The target is a DUF504 domain-containing protein from Candidatus Thermoplasmatota.

Target sequence: MVFPREVLNELRWHPTRSLDKAEITYEHRGAPGDVQVISGSEIVELGRSFFGTEESKIPYHRIRKIRLLGEKGETDKIWEFSP

Starting antibody Fv, numbered sequentially along each chain: VH: EVQLVESGGSVVQPGRALRLSCAASGITFSINNMYWVRQAPGKGLEWLGYIFGRSGRTYYADSVKGRFTISRDNSKNTLYLQMNSLRIEDTAVYYCAKEEDDEELSPGNDDVWGQGTTVTVSS VL: QSVLTQPRSVSGSPGQSVTISCTGTSSDVGDIDFVSWYQQHPGKAPKFMIYDDNRRASGVPDRFSGSKSGNTASLIISGLQAEDEADYYCSSLDSNNTDVFGGGTQLTVL

A model of the two together, with the target as the first chain:
């Protein structure tokens, strides 16, 4: 079983992958479709139970999908998470 | 042993400013995420704000946003809470705490709290 | 007025189990997320007990456990001991990513 924090942390430290090439989709009430999509480059820091952006802390529990982009912008890998 | 010691609490009049300090020992301070919590007399706990260790990025409760500022001085292993425009409602015991370091999984790397410092805002 | 509702008090006898609940109560809070639990004895600083809904902090006895179902989190204390008599607070991030504490629950061990 893989948790969202473990995926983000692996991408941050991976020798050939980069968090900057990840797209993170998380639940966000009030946004269109009740989700928000951000680039991994918007992540300031990973905390215990949440990651930080310039605006807020986002609980890992709200992450529904992480999409890793390849060198040419194609999808390299997708992780999906249930509530 | 991890220790956090708050200081700087005093009795002040409304509208004044006060800076609290939180001295840390027994941790790699520069990477630890930290936060402030207060407790008014006879009341529950209230989150005030949070600071990431590496980036220094801060987040605040709406009740104190714009009035309180969290900062850190890694050379002194000290976390600060600058409180401006103090109100009677800010009367409380103020605690600092550190969050576990997600890069280290070991005994004693859990959240640790200081013993608190008391701020009384009285006219 | 906490947006996380806890019972004001619960009680149990030594050796019994008790459950302390924590429920999100407003439309702005909606769902609770990544619940933590803190223990506070009179005159003392809070002690970190449970995080991420059900994970025990280091050194916390196995008789303390946490769970979450829907918008309600629970702290379960089995095998009650006299030293468990304390105030207990839940904490979460609300739907606006604002940190919140519950109002606290006083546990009495009879």
């Amino acid at each position: 079983m893989v948790f969202p924090r473990e995926v983000l942390n692996e991408l941050r430290w991976h020798p050939t992958r980069s968090l900057d090439k990840a797209e993170i989709t998380y639940e966000h009430r009030g946004a269109p479709g009740d989700v928000q999509v951000i680039s991994g480059s918007e992540i300031v820091e990973l905390g215990r139970s949440f990651f930080g952006t310039e605006e807020s802390k986002i609980p890992y529990h709200r992450i529904r999908k992480i999409r890793l982009l390849g060198e040419k912008g194609e999808t390299d890998k997708i992780w999906e998470f249930s509530p | 042993e991890v220790q956090l010691v708050e200081s700087g609490g005093s009795v002040v009049q409304p509208g004044r400013a006060l800076r609290l300090s939180c001295a840390a020992s027994g941790i790699t301070f520069s990477i630890n995420n930290m936060y402030w919590v207060r407790q008014a007399p006879g009341k529950g706990l209230e989150w005030l704000g949070y600071i990431f260790g590496r980036s220094g990025r801060t987040y605040y409760a709406d009740s104190v946003k714009g009035r309180f500022t969290i900062s850190r001085d890694n050379s002194k292993n000290t976390l600060y809470l600058q409180m401006n425009s103090l109100r009677i409602e800010d009367t409380a015991v103020y605690y600092c705490a550190k969050e576990e370091d997600d890069e280290e999984l070991s005994p004693g790397n859990d959240d640790v709290w200081g013993q608190g410092t008391t701020v009384t805002v009285s006219s | 007025q906490s947006v996380l509702t806890q019972p004001r008090s619960v009680s149990g006898s030594p050796g019994q189990s008790v459950t302390i609940s924590c429920t999100g109560t407003s439309s702005d809070v909606g769902d609770i997320d990544f619940v933590s639990w803190y223990q506070q004895h009179p005159g003392k600083a809070p002690k970190f007990m449970i995080y991420d809904d059900n994970r025990r902090a280091s050194g916390v006895p196995d008789r303390f456990s946490g769970s979450k179902s829907g918008n309600t989190a629970s702290l379960i204390i089995s095998g009650l001991q006299a030293e468990d008599e304390a105030d207990y607070y839940c904490s979460s991030l609300d739907s606006n990513n604002t940190d919140v504490f519950g109002g606290g629950t006083q546990l009495t061990v009879l």

Every structure and binding outcome here comes from prediction, and none has been measured.

The first variant is VH Glu103Gln, in CDR-H3, where the glutamate only grazes the target's Arg12 and Trp13. It ranks about level with the starting design and is not kept. Gln103 makes no steady contact with the target, and the charge it removes appears to contribute little at this edge of the interface.

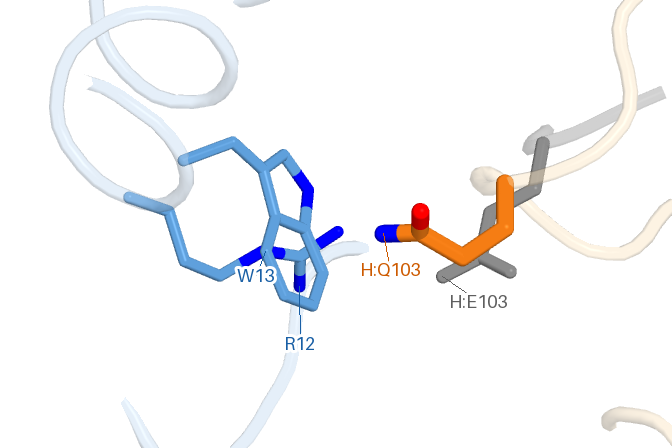
VH Glu103Gln near Arg12 and Trp13, with the old side chain in gray, the new one in orange and target residues in blue. Only one of the repeated predictions is pictured each time, with dashes for its possible hydrogen bonds; a bond that most other predictions lack is treated as absent in the text.

VL Asn97Ala changes a CDR-L3 asparagine that packs against the target's Lys57 and hydrogen-bonds to both the Lys57 backbone and Arg62. The calculation disfavors it. Alanine has no amide to make those bonds and only brushes Lys57, so the likely cost is the loss of a polar link between a target strand and a helix.

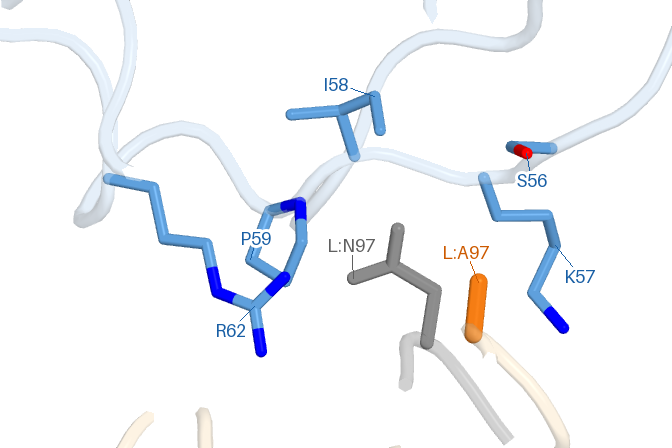
VL Asn97Ala with target residues Ser56 to Pro59 and Arg62.

Also in CDR-L3, VL Leu93Ile alters a side chain that rests on the target's Phe50 and Pro59. The ranking is essentially unchanged, and leucine stays. Isoleucine packs on the same residues, suggesting that in this setting either isomer covers the hydrophobic patch about equally well.

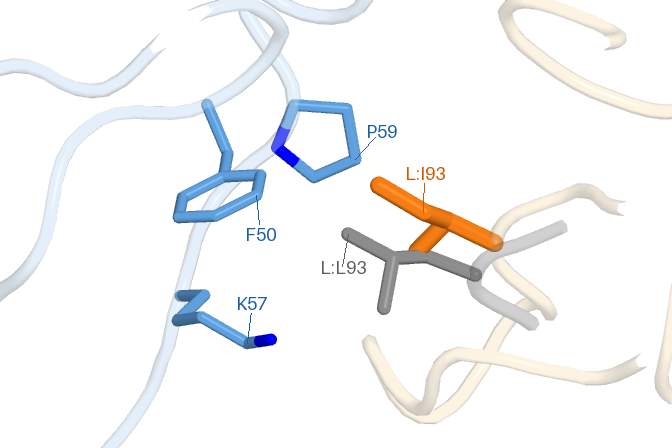
VL Leu93Ile with the target's Phe50, Lys57 and Pro59.

VH Tyr50His/Tyr59Thr replaces two CDR-H2 tyrosines. Tyr50 packs on the target's Phe50 and Lys57, while Tyr59 lies along Glu55, Ser56 and Lys57 and hydrogen-bonds to the backbone of Thr53. The pair is predicted to destabilize the complex severely. No reliable binding arrangement emerges, so there are no new contacts to interpret. Losing so much aromatic surface is a plausible cause, but this variant cannot divide the effect between the positions.

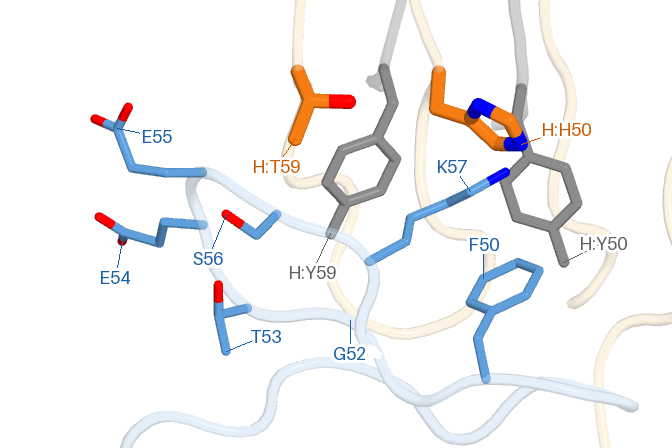
VH Tyr50His/Tyr59Thr with the target's Phe50 and Gly52 to Lys57.

In the same loop, VH Ser55Lys replaces a serine that hydrogen-bonds to the target's Glu45 through both its backbone and its side chain. This variant ranks far worse, and the model cannot place the antibody with confidence. Although lysine complements glutamate in charge, its long side chain probably cannot reproduce the close fit of a small hydroxyl.

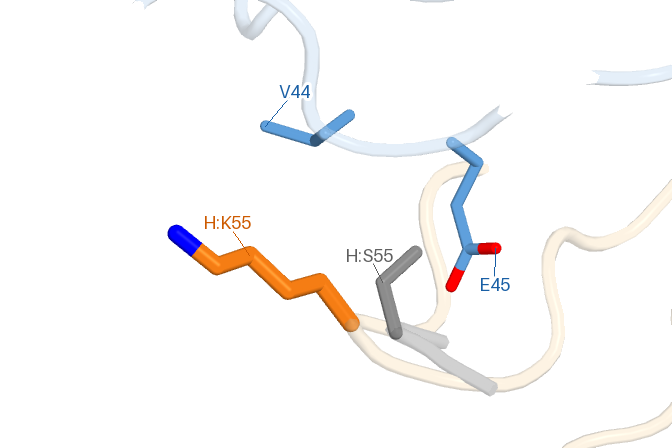
VH Ser55Lys with the target's Val44 and Glu45.

VH Ser55Phe puts an aromatic ring in place of that same Glu45-binding serine. The calculation strongly disfavors it. Phe55 keeps the backbone bond and packs on Glu45, but the side-chain bond is gone. VH Phe52 gains contacts with the target's Gly47, Phe51 and Lys57, while packing is lost between VH Tyr50 and Phe50, VH Arg54 and Glu45, and VH Glu99 and Arg48. Together, the lysine and phenylalanine results suggest that this position needs small size, a hydroxyl, or both.

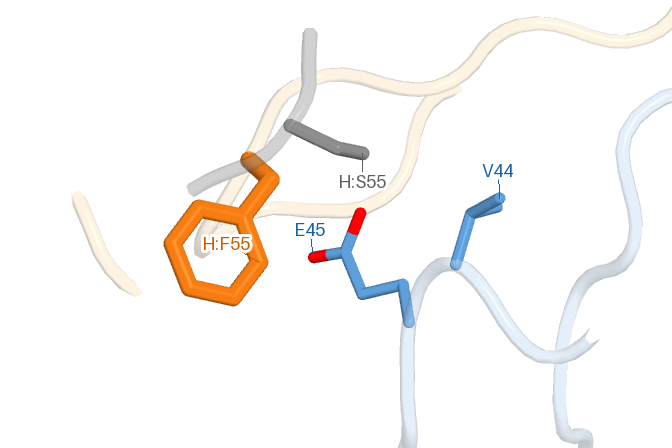
VH Ser55Phe with the target's Val44 and Glu45.

VL Asp94Gly removes the side chain of a CDR-L3 residue whose backbone hydrogen-bonds to the target's Arg62. The predicted result is a large destabilization. Gly94 has no steady target contact, VL Asn97 loses its own bond to Arg62, and VH Tyr50 comes off Lys57. A new salt bridge from VH Arg57 to the target's Glu54 does not compensate. Glycine still has a backbone, so the inference is that the aspartate helps hold the loop in shape, or that its charge suits the nearby arginine.

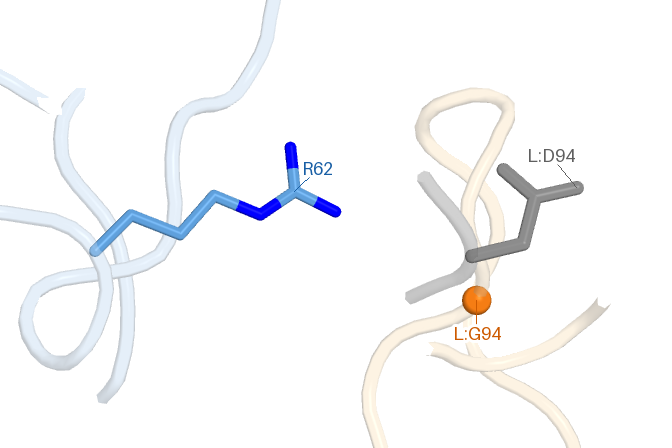
VL Asp94Gly with the target's Arg62.

In CDR-L1, VL Gly30Lys adds a long, positive side chain where glycine makes only a glancing contact with the target's Arg29. The calculation is indifferent, and the substitution is dropped. Lys30 is just as loosely associated with Arg29, so it probably has room to avoid the like charge.

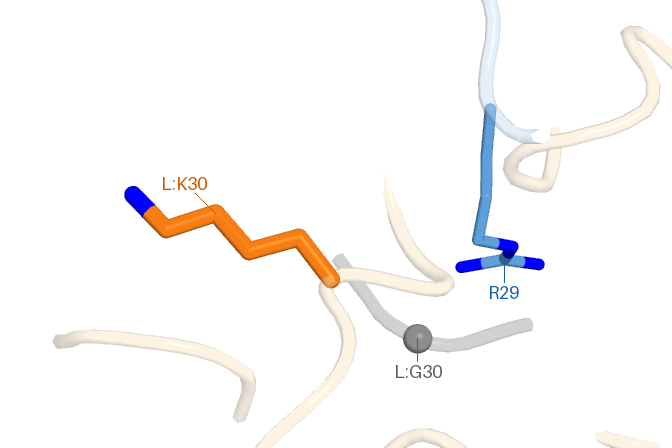
VL Gly30Lys with the target's Arg29.

VH Gly53Ala adds a methyl group to a CDR-H2 residue that just reaches the target's Glu45. It ranks about the same, leaving the starting design in place. Ala53 makes a backbone hydrogen bond to Glu45, but an added contact in a model need not bring a net gain.

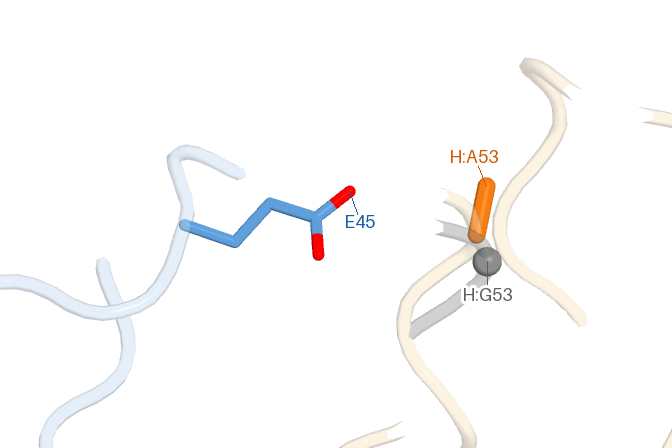
VH Gly53Ala with the target's Glu45.

The next variant combines VH Arg57Lys with VL Asp31Ala. The CDR-H2 arginine packs on the target's Val44 and Glu54, whereas the CDR-L1 aspartate has no consistent contact. The combination is predicted to stabilize the complex and becomes the best design so far. VH Lys57 keeps the packing and adds a salt bridge to Glu54 and a hydrogen bond to its backbone. VL Ala31 remains out of contact, and VH Tyr59 loses its packing on Glu55. Lysine's compact charged tip may fit this acidic loop better, although neither substitution is tested alone and the gain belongs to the pair.

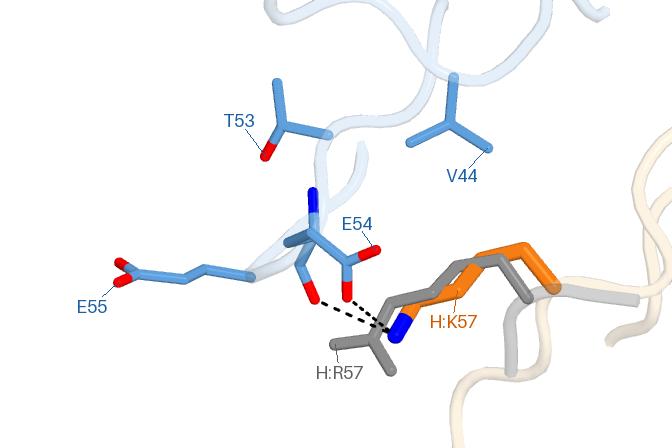
VH Arg57Lys with the target's Val44, Thr53, Glu54 and Glu55.

On this new background, VH Gly108Pro changes a CDR-H3 glycine that has no steady contact with the target. The calculation favors it, and it is carried forward. Pro108 packs against the target's Arg48, while VL Asp33 loses a hydrogen bond to His61. Proline plausibly helps both by offering a nonpolar surface to the arginine and by restricting a flexible loop.

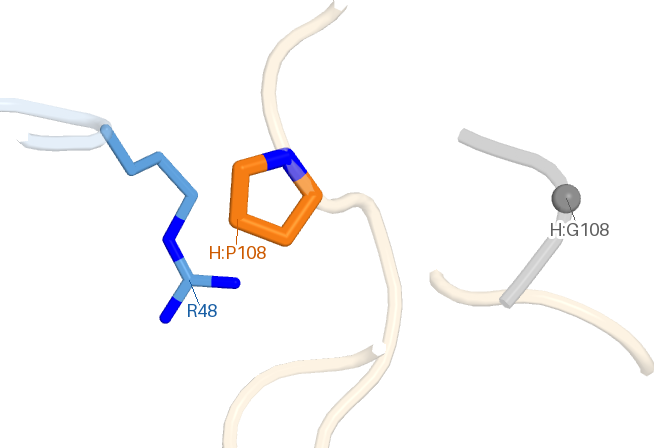
VH Gly108Pro with the target's Arg48, the old binder superimposed on the new pose.

VL Asp28Tyr/Asp33Ser removes two negative charges from CDR-L1. Asp28 lightly touches the target's Arg29, and Asp33 packs on His61, having also formed a salt bridge with Arg62 in the starting design. The variant ranks far below the best design so far. The antibody shifts on the target, Tyr28 finds no steady partner, and Ser33 packs on and hydrogen-bonds to His61. Weaker attraction to this basic surface could be responsible, as could the bulk of tyrosine, and the two changes cannot be separated here.

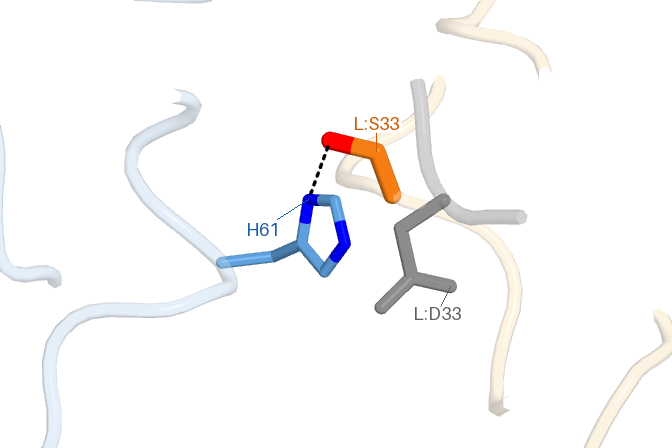
VL Asp33Ser with the target's His61.

VH Tyr50Leu swaps the ring that packs on the target's Phe50 and Lys57 for an aliphatic side chain. It is predicted to destabilize the complex greatly. Leu50 scarcely reaches Phe50 and loses Lys57, and hydrogen bonds gained from VH Gly53 to Glu45 and from VL Asp33 to His61 do not make up for it. Hydrophobicity alone seems insufficient. The site probably needs tyrosine's reach and broad face, which would also fit the earlier result with histidine.

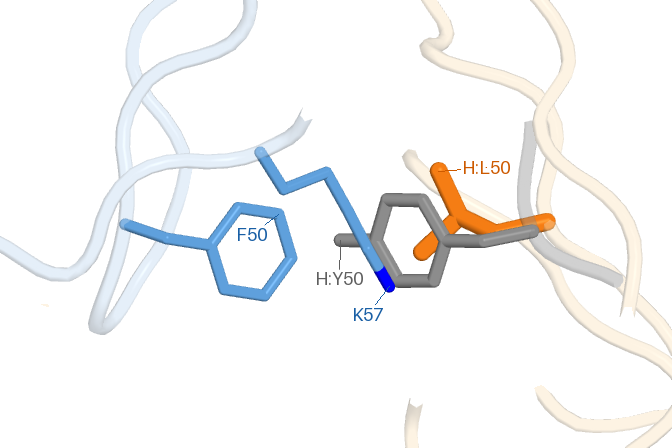
VH Tyr50Leu with the target's Phe50 and Lys57.

VL Asp28Ala trims the aspartate that skims the target's Arg29. The ranking hardly moves, and the substitution is not adopted. Ala28 keeps the faint contact, while VL Phe34 loses its packing on the target's Tyr60. The charge at position 28 therefore looks dispensable, which points to the added tyrosine, the loss of Asp33, or their combination as the problem in the earlier pair.

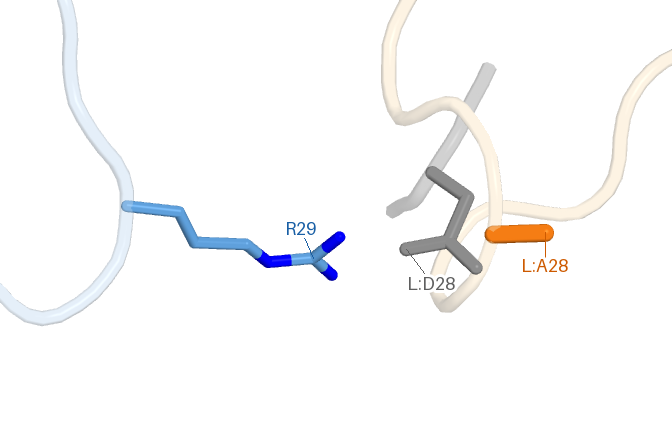
VL Asp28Ala with the target's Arg29.

VH Tyr59His puts a smaller ring in place of the tyrosine that bonds to the target's Thr53 backbone and, in this model, packs along Glu55 to Lys57. It is heavily disfavored by the calculation. His59 still touches Ser56 and Lys57 but loses Glu55 and the hydrogen bond. Histidine, like the threonine tried earlier, is probably too short to span this loop and reach its backbone.

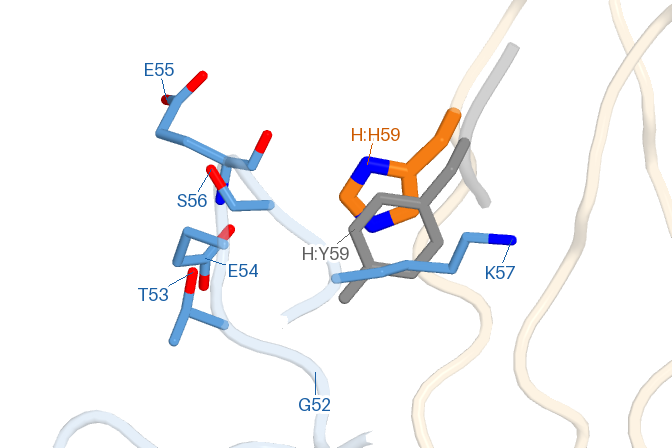
VH Tyr59His with target residues Gly52 to Lys57.

VL Leu93Ile returns, now alongside VH Arg57Lys/Gly108Pro and VL Asp31Ala, with the leucine still packing on the target's Phe50 and Pro59. This time it ranks better and is kept. Ile93 retains both partners and also reaches Lys57. VL Phe34 moves from the target's Tyr60 and His61 onto Phe50, VL Asn97 trades packing on Lys57 for a hydrogen bond to Ser56, and VH Pro108 gains a backbone bond to Arg48. The intervening substitutions may have adjusted the fit to suit isoleucine's branching, so a neutral change can be worth retesting on a new background.

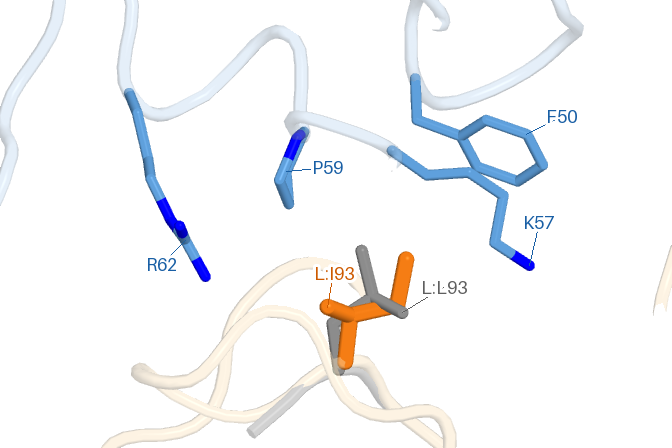
VL Leu93Ile with the target's Phe50, Lys57, Pro59 and Arg62.

The best design overall carries VH Arg57Lys/Gly108Pro and VL Asp31Ala/Leu93Ile. It ranks far better than the start, and its interface is predicted with confidence.

Final sequence: VH: EVQLVESGGSVVQPGRALRLSCAASGITFSINNMYWVRQAPGKGLEWLGYIFGRSGKTYYADSVKGRFTISRDNSKNTLYLQMNSLRIEDTAVYYCAKEEDDEELSPPNDDVWGQGTTVTVSS VL: QSVLTQPRSVSGSPGQSVTISCTGTSSDVGAIDFVSWYQQHPGKAPKFMIYDDNRRASGVPDRFSGSKSGNTASLIISGLQAEDEADYYCSSIDSNNTDVFGGGTQLTVL

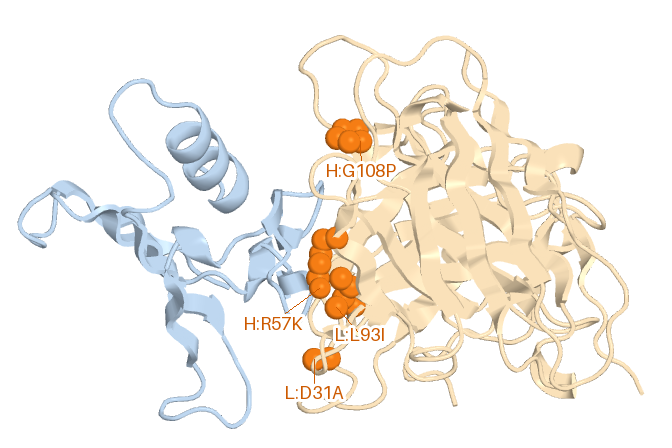
The final complex, with the target in pale blue, the binder in pale orange and the side chains that differ from the start as orange spheres.

Against this target, the predictions favor close packing around Phe50, Lys57 and Pro59, surrounded by well-placed polar groups. That means tyrosine at VH 50, tyrosine at VH 59 to reach the Thr53 backbone, and a branched hydrophobic residue at VL 93, with isoleucine preferred in the final setting. The target's acidic residues are best met by a small serine at VH 55 for Glu45 and, on the evidence of a paired substitution, lysine at VH 57 for Glu54.

On the basic side, the calculation favors proline at VH 108 against the target's Arg48, and Asp94 and Asn97 in VL near Arg62. The final model also has salt bridges from VH Glu99 and Asp111 to Arg48, VL Asp99 to Lys57, and VL Asp33 to Arg62, although none of these positions is tested alone.

The changes to avoid, according to the predictions, are shrinking either tyrosine, putting a large residue at VH 55, stripping the side chains from VL 94 or 97, and combining VL Asp28Tyr/Asp33Ser. The single substitutions tried at the lightly contacting positions VH 53, VH 103, VL 28 and VL 30 are tolerated but bring no predicted gain.